The starting design was a nanobody modelled against the protein with UniProt accession O13800. Its CDR2 loop and adjoining framework ran along a target strand, while CDR3 rested against a helix. Every structure and outcome here was a computer prediction, and nothing was measured at the bench.

Target: MNQVTQFSGNSANLMLYWILKSYYSRFDRIMWIDTLGTFNPAALPLPCLEKTMLVRSFDAQGLKDAVDELESNLKSSEDQAYALCIDSFSNPIGLLMAQGNISFAHAFMMTLGRKCRILTRKFRLAVYLSTSLVYIKQLHLSKPALGNSWPFCLDHSYILEDQQHNKCLVHCNQSRKDLLGCSQLFLLLKGSFTHEYLTIDFYNGTPVSVSSKLHVSPSLYHSSTLNSPS

Starting nanobody: DVQLVESGGGLVQPGGSLRLSCAASGRTFSSYAVGWFRQAPGKEREFIGAISGSGGSTYYAVSEKGRFTISRDNSKNTLYLQMNSLRPEDTAVYYCAAKEYFTRVSYSDYDYWGQGTLVTVSS

Computed backbone of the complex, before any changes:
Amino acid sequence: MNQVTQFSGNSANLMLYWILKSYYSRFDRIMWIDTLGTFNPAALPLPCLEKTMLVRSFDAQGLKDAVDELESNLKSSEDQAYALCIDSFSNPIGLLMAQGNISFAHAFMMTLGRKCRILTRKFRLAVYLSTSLVYIKQLHLSKPALGNSWPFCLDHSYILEDQQHNKCLVHCNQSRKDLLGCSQLFLLLKGSFTHEYLTIDFYNGTPVSVSSKLHVSPSLYHSSTLNSPS
Amino acid sequence: DVQLVESGGGLVQPGGSLRLSCAASGRTFSSYAVGWFRQAPGKEREFIGAISGSGGSTYYAVSEKGRFTISRDNSKNTLYLQMNSLRPEDTAVYYCAAKEYFTRVSYSDYDYWGQGTLVTVSS
Repeated sequence: MNQVTQFSGNSANLMLYWILKSYYSRFDRIMWIDTLGTFNPAALPLPCLEKTMLVRSFDAQGLKDAVDELESNLKSSEDQAYALCIDSFSNPIGLLMAQGNISFAHAFMMTLGRKCRILTRKFRLAVYLSTSLVYIKQLHLSKPALGNSWPFCLDHSYILEDQQHNKCLVHCNQSRKDLLGCSQLFLLLKGSFTHEYLTIDFYNGTPVSVSSKLHVSPSLYHSSTLNSPS
Repeated sequence: DVQLVESGGGLVQPGGSLRLSCAASGRTFSSYAVGWFRQAPGKEREFIGAISGSGGSTYYAVSEKGRFTISRDNSKNTLYLQMNSLRPEDTAVYYCAAKEYFTRVSYSDYDYWGQGTLVTVSS
């Protein structure tokens, strides 16, 4: 699990909870960076929470400081396995961009993303990020936020599209690095999958079933995506 | 280098609230990461939470489930711990601690410690 994985969409944070609920026993320590103030400890078992450091950081500098703290922890405990969850990565970066210096914000974002990827190579670290979707009117679809350069910092990227009846369609985003990465999500959600797309059923915010089936040409839905951050 | 003095401890009934203060003197307070710890009788010292030197991030042990809030006022060189919905198991000596360099905020690497202030939650 020494990789950087992104989940994009309204339900992306639910995937972070699912991963920790399913796999917290594989990690000695967990850092959860909450940039939205929405962390829900009731979504995780107590043994998972006991390993978890919650960091509340609402701007880009605070996000960087938390990653620097994680780096220090990794250097002091190189034999321990860590998970880093960031919910949401896109929010503090978007706020930095709104301050008017887009070139600075882009460089900041790319430097931080590269640091996360380097840390996953150097240490026993898994990084899970949530980001928003951005609707692109000319293409009638939604794509992950943060622009065209951001996927260079990722090993895997997945888009979660909310469906009716507490369902979520999960499909592999076509970032430069992710053709091999699609099989990792399917294995992570358990089961042998031969299809490119998954349907996840949610009950009270918890994934309760995963099925793979051939869907009619999956696309990013503008009308089914109520969250339009930009 | 930095001297820390806790205050605000005392006796409180279950369900009550208490605000602890930690006054810092000596070198510039803003260059330290500062945190709160507690030690109940017969138990190991427990990390509660900390705030970075920059002031932009707060760190919490999640086991307290959000009842505690850490803040700082750099104009007064003071760190605060707001404790709500207190329970008898929160009875402990509460310590303020500081470290010169921000490398870890979660436990025993802190360089400077206050003397502690006793909080008793008694029905």

Numbering is sequential along each chain, with no antibody scheme. The binder's Thr58 and Tyr60 made backbone hydrogen bonds with target Arg56 and Leu54, and binder residues 103 to 105 bonded to target Glu69, Ser72 and Asn73. Each mutant was built from the best design so far, the baseline, and compared with it.

## Mutant 1: framework and CDR3

The binder got isoleucine in place of Val62, tyrosine in place of Ser63 and alanine in place of Arg104. Val62 had nestled against target Leu49, Thr52 and Leu54, Ser63 had no regular partner, and Arg104 had bonded to target Glu69 and Asn73.

In two words, the prediction was much worse. The binder could no longer be placed reliably, leaving no contacts to explain why.

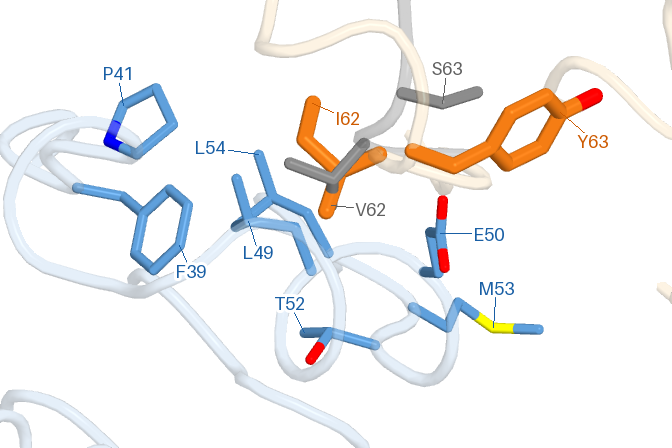
Isoleucine in place of Val62 and tyrosine in place of Ser63 near target Leu49 and Leu54, with old side chains gray, new ones orange and target residues blue. Throughout, dashed lines are the polar contacts of just the one model drawn; the description keeps to bonds found in a majority of the models.

## Mutant 2: five changes in CDR3

This put serine in place of Phe102, arginine in place of Thr103, alanine in place of Arg104, phenylalanine in place of Ser106 and glutamate in place of Ser108. Phe102 had grazed target Asp65 and Glu69, Thr103 and Arg104 had bonded to the helix, and neither serine had lasting contacts.

The mutant was predicted to bind more tightly and became the baseline. Arg103 and Ala104 only brushed target Glu69, but Phe106 settled against target Met53 and Asn73, and binder Tyr107 bonded to target Arg29. The new packing may have outweighed the lost hydrogen bonds, though no single change could take credit.

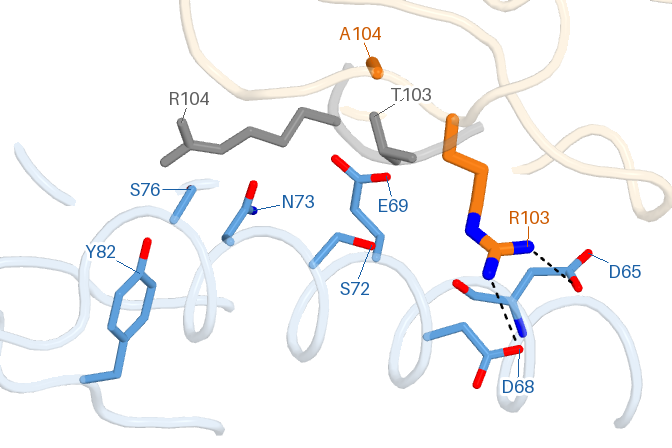
Alanine in place of Arg104 and arginine in place of Thr103, near target Glu69, Ser72 and Asn73.

## Mutant 3: three reversions

CDR3 got phenylalanine in place of Ser102, threonine in place of Arg103 and serine in place of Glu108. Only Arg103 had reached the target, lightly, at Glu69.

My note on this one: far weaker predicted binding. Phe102 skimmed target Ser72, and Thr103 skimmed target Glu69. Such faint contacts didn't explain the drop, but keeping Ala104 and Phe106 evidently wasn't enough.

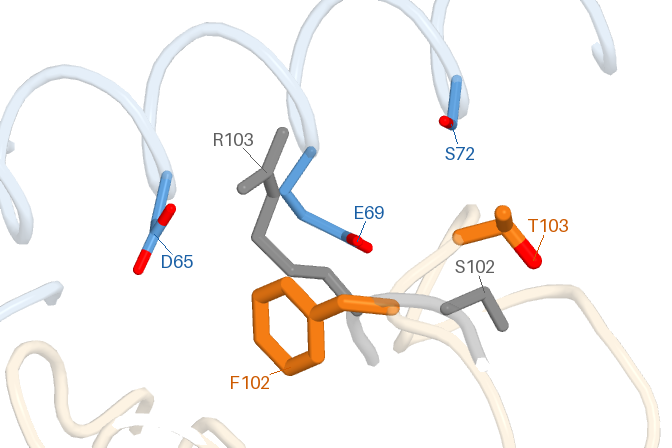
Threonine in place of Arg103 and phenylalanine in place of Ser102 near target Glu69 and Ser72, with the old binder overlaid on the new pose.

## Mutant 4: positions 100 and 106

Next came proline in place of Glu100 and methionine in place of Phe106, both in CDR3. Glu100 had no steady contact, while Phe106 had leaned on target Met53 and Asn73.

If I had to sum up the prediction in a word, it'd be neutral, and the baseline stayed. Met106 still lay against target Met53, suggesting that another sizeable hydrophobic side chain could serve there.

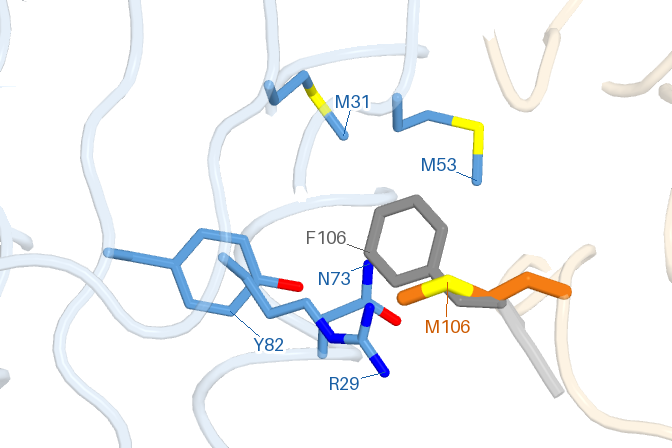
Methionine in place of Phe106, near target Met31, Met53 and Asn73.

## Mutant 5: positions 100 and 102

This tried threonine in place of Glu100 and tyrosine in place of Ser102, two CDR3 residues without stable target contacts.

The mutant was expected to bind less tightly than the baseline. Neither new residue engaged the target. Elsewhere, some contacts appeared, but binder Val62 lost a backbone bond with target Thr52, so the effect may have been indirect.

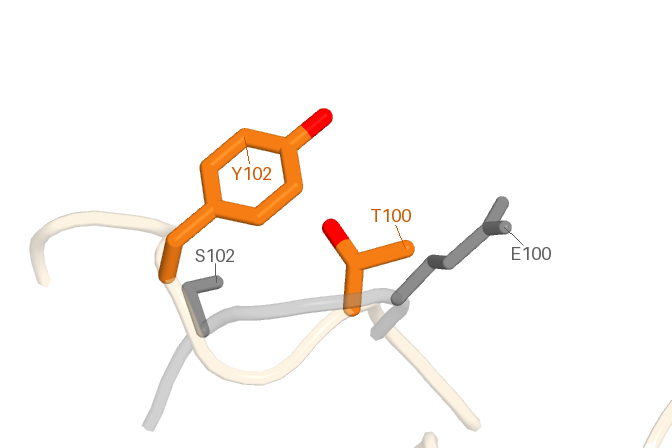
Threonine in place of Glu100 and tyrosine in place of Ser102, with no target residue close enough to draw.

## Mutant 6: positions 102, 106 and 108

CDR3 took phenylalanine in place of Ser102, serine in place of Phe106 and serine in place of Glu108. Only Phe106 had held the target, at Met53 and Asn73.

The annotation here: much poorer modelled binding. Ser106 scarcely reached target Glu69, and binder Tyr107 lost its bond to target Arg29. Losing the ring plausibly hurt, but the other two changes also appeared in mutant 3 and could share the blame.

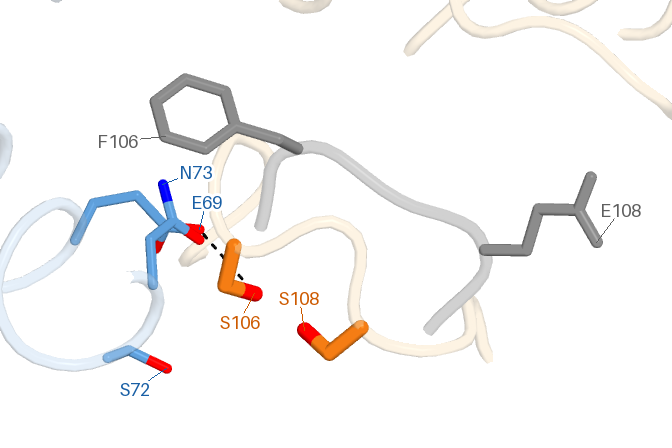
Serine in place of both Phe106 and Glu108 near target Glu69 and Asn73, with the old binder overlaid on the new pose.

## Mutant 7: position 103

The only change was tyrosine in place of Arg103, the CDR3 residue that had brushed target Glu69.

Put briefly, the prediction was far worse, with no trustworthy pose. Arginine's positive charge may have suited the acidic helix even without close contact.

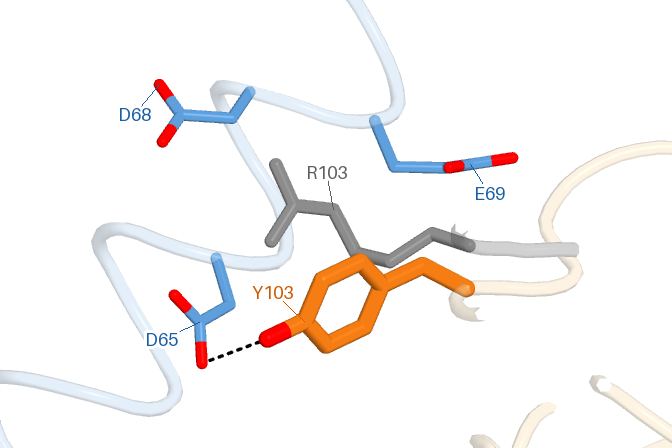
Tyrosine in place of Arg103, near target Asp65, Asp68 and Glu69.

## Mutant 8: two charges in CDR2

The binder received arginine in place of Ser52 and glutamate in place of Thr58. Ser52 had no regular partner, and Thr58 had paired its backbone with target Arg56.

This mutant was predicted to bind more tightly and became the baseline. Arg52 formed a salt bridge with target Glu69, while Glu58 kept the backbone bond and added a salt bridge with target Arg56. Together, the complementary charges probably outweighed binder Tyr107 letting go of target Arg29.

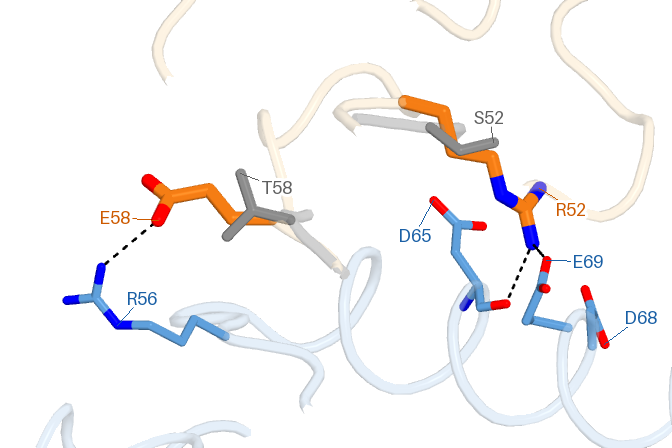
Glutamate in place of Thr58 and arginine in place of Ser52, near target Arg56 and Glu69.

## Mutant 9: two leucines

CDR3 got leucine in place of both Ala104 and Val105. Ala104 had grazed the target helix, and Val105's backbone had bonded to target Glu69.

My margin note: weaker computed binding. Leu104 bonded to target Glu69 and Leu105 covered target Met53 and Asn73, but binder Phe106 lost its Met53 packing and a backbone bond to Glu69. The leucines may have crowded it out.

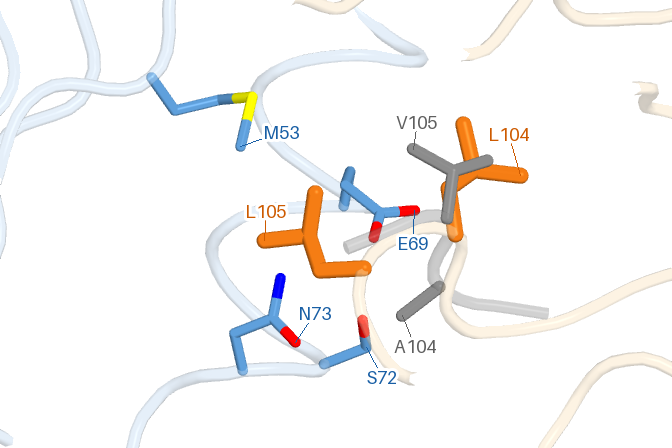
Leucine in place of both Val105 and Ala104, near target Met53, Glu69 and Asn73.

## Mutant 10: position 54

This put arginine in place of Ser54, a CDR2 residue without a steady target contact.

In a word, the prediction was neutral, so the baseline stood. Arg54 found no partner either, which probably explained the tie.

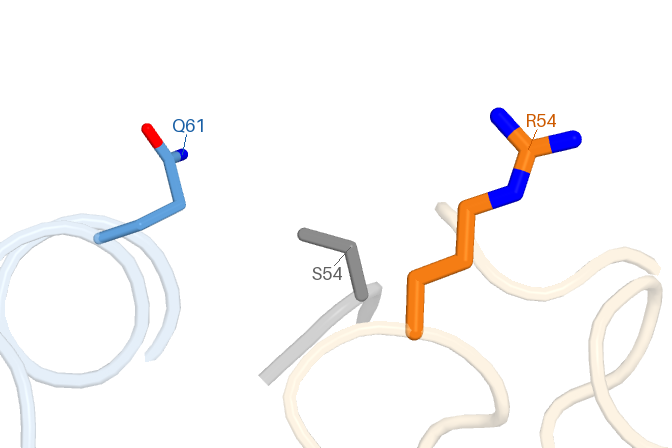
Arginine in place of Ser54, near target Gln61.

## Mutant 11: positions 57 and 65

Here came threonine in place of Ser57 in CDR2 and tyrosine in place of Lys65 in the framework. The serine had bonded to the target's own Ser57, and the lysine had rested on target Leu49.

The mutant was expected to bind less tightly than the baseline. Tyr65 spread across target Phe39, Pro41, Leu54 and Arg56, bonding to the last, but Thr57 kept only glancing contacts. The loosening at 57 may have cost more than the ring gained.

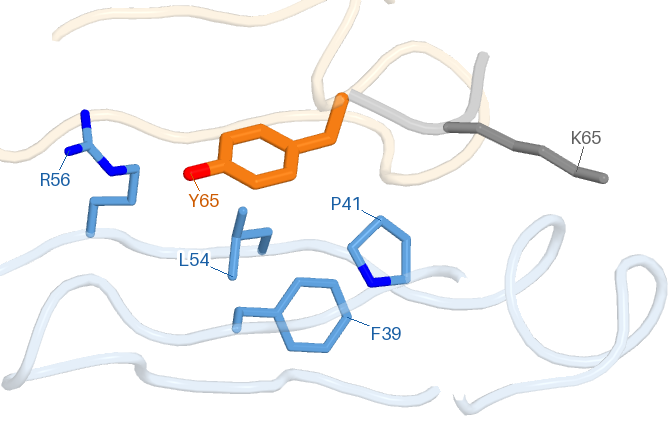
Tyrosine in place of Lys65 near target Phe39, Pro41, Leu54 and Arg56, with the old binder overlaid on the new pose.

## Mutant 12: three changes in CDR2

The binder took valine in place of Arg52, histidine in place of Ser57 and tyrosine in place of Glu58. The old residues had bonded to target Glu69, Ser57 and Arg56, respectively.

The annotation: far weaker predicted binding. No dependable pose emerged. Removing both salt bridges was a likely cause, though the bulkier histidine could have contributed.

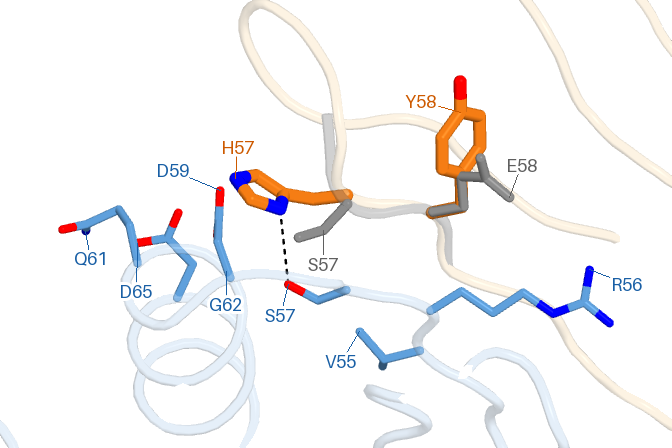
Histidine in place of Ser57 and tyrosine in place of Glu58, near target Arg56 and Ser57.

## Mutant 13: an arginine and two rings

This combined arginine in place of Ser54 and phenylalanine in place of Tyr59 in CDR2 with tyrosine in place of Phe106 in CDR3. Ser54 had been unengaged, Tyr59 had touched target Val55 and Glu69, and Phe106 had touched target Met53 and Glu69.

My one-word summary of the prediction was neutral, and nothing was carried forward. Arg54's backbone bonded to target Asp65, Phe59 added target Met53 and Ala66, and Tyr106 met target Arg29 and Met53. Both sites seemed to accept either ring.

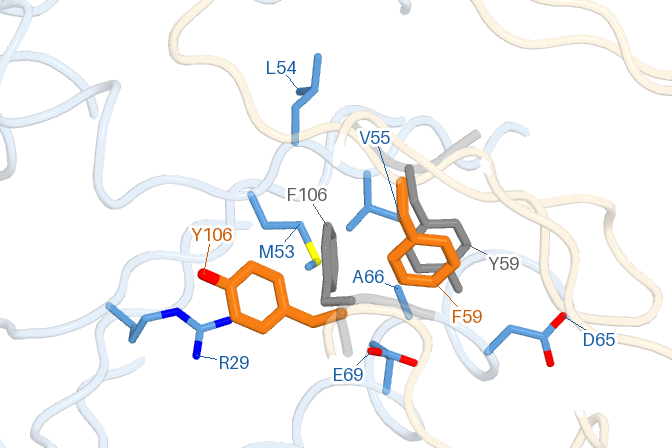
Phenylalanine in place of Tyr59 and tyrosine in place of Phe106, near target Arg29, Met53, Val55 and Glu69.

## Mutant 14: positions 56, 57, 65 and 102

Threonine in place of Ser57 and tyrosine in place of Lys65 returned, with asparagine in place of Gly56 in CDR2 and threonine in place of Ser102 in CDR3. Binder Ser57 and Lys65 had contacted target Ser57 and Leu49, while the others had no firm partners.

The mutant was predicted to bind more tightly and became the baseline. Tyr65 made the same contacts as in mutant 11, but now Thr57 kept the bond to target Ser57. Asn56 only brushed target Arg56, and Thr102 stayed unengaged. One or both made the difference from mutant 11, perhaps by adjusting loop shape.

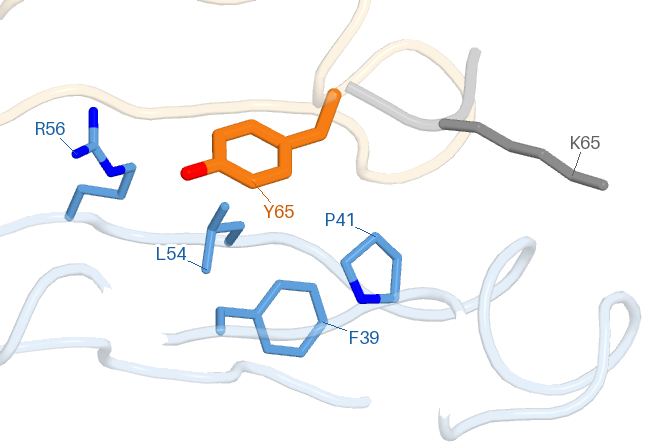
Tyrosine in place of Lys65 beside target Phe39, Pro41, Leu54 and Arg56, with the old binder superimposed on the new pose.

## Mutant 15: position 54 again

The new baseline got arginine in place of Ser54, which still had no steady contact.

My note this time: weaker predicted binding. Arg54 remained unpartnered. Binder Tyr107 gained hydrogen bonds, but binder Ala61, Tyr65 and Phe106 lost contacts with target Met53, Pro41 and Asn73, respectively. The pose may have shifted, though the contacts didn't show why.

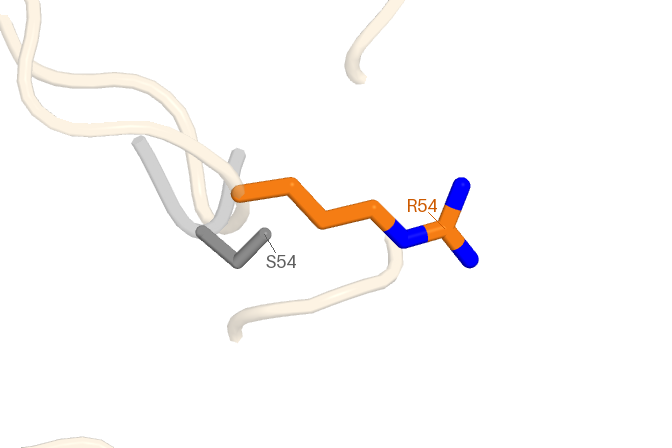
Arginine in place of Ser54, with no target residue close enough to draw.

## What the target wants

Mutant 14 was the best design overall, carrying the changes from mutants 2 and 8 along with its own. Its interface was modelled confidently, and its predicted binding was far better than the starting design's.

Final nanobody: DVQLVESGGGLVQPGGSLRLSCAASGRTFSSYAVGWFRQAPGKEREFIGAIRGSGNTEYYAVSEYGRFTISRDNSKNTLYLQMNSLRPEDTAVYYCAAKEYTRAVFYEDYDYWGQGTLVTVSS

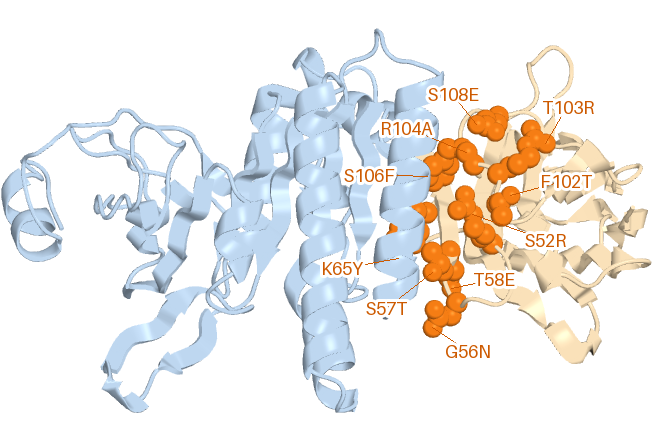
The final complex, with the target pale blue, the binder pale orange and side chains that differ from the start as orange spheres.

The predictions favored backbone pairing from binder positions 58, 60 and 62 to the target strand, supported by complementary charges: arginine at 52 for target Glu69 and glutamate at 58 for target Arg56. They also favored a small hydroxyl side chain at 57 that kept its hydrogen bond, an aromatic ring at 59, and a large, mostly nonpolar residue at 106 over target Met53. Binder Val62 and Tyr65 covered the patch around target Phe39 and Leu54, although the tyrosine was part of a gain only alongside the changes at 56 and 102.

In CDR3, the predictions favored keeping arginine at 103 and avoiding paired leucines at 104 and 105. Mutants that put a ring at 102 or stripped out the CDR2 salt bridges also fared poorly, though always with other changes present, and arginine at 54 never brought a predicted gain.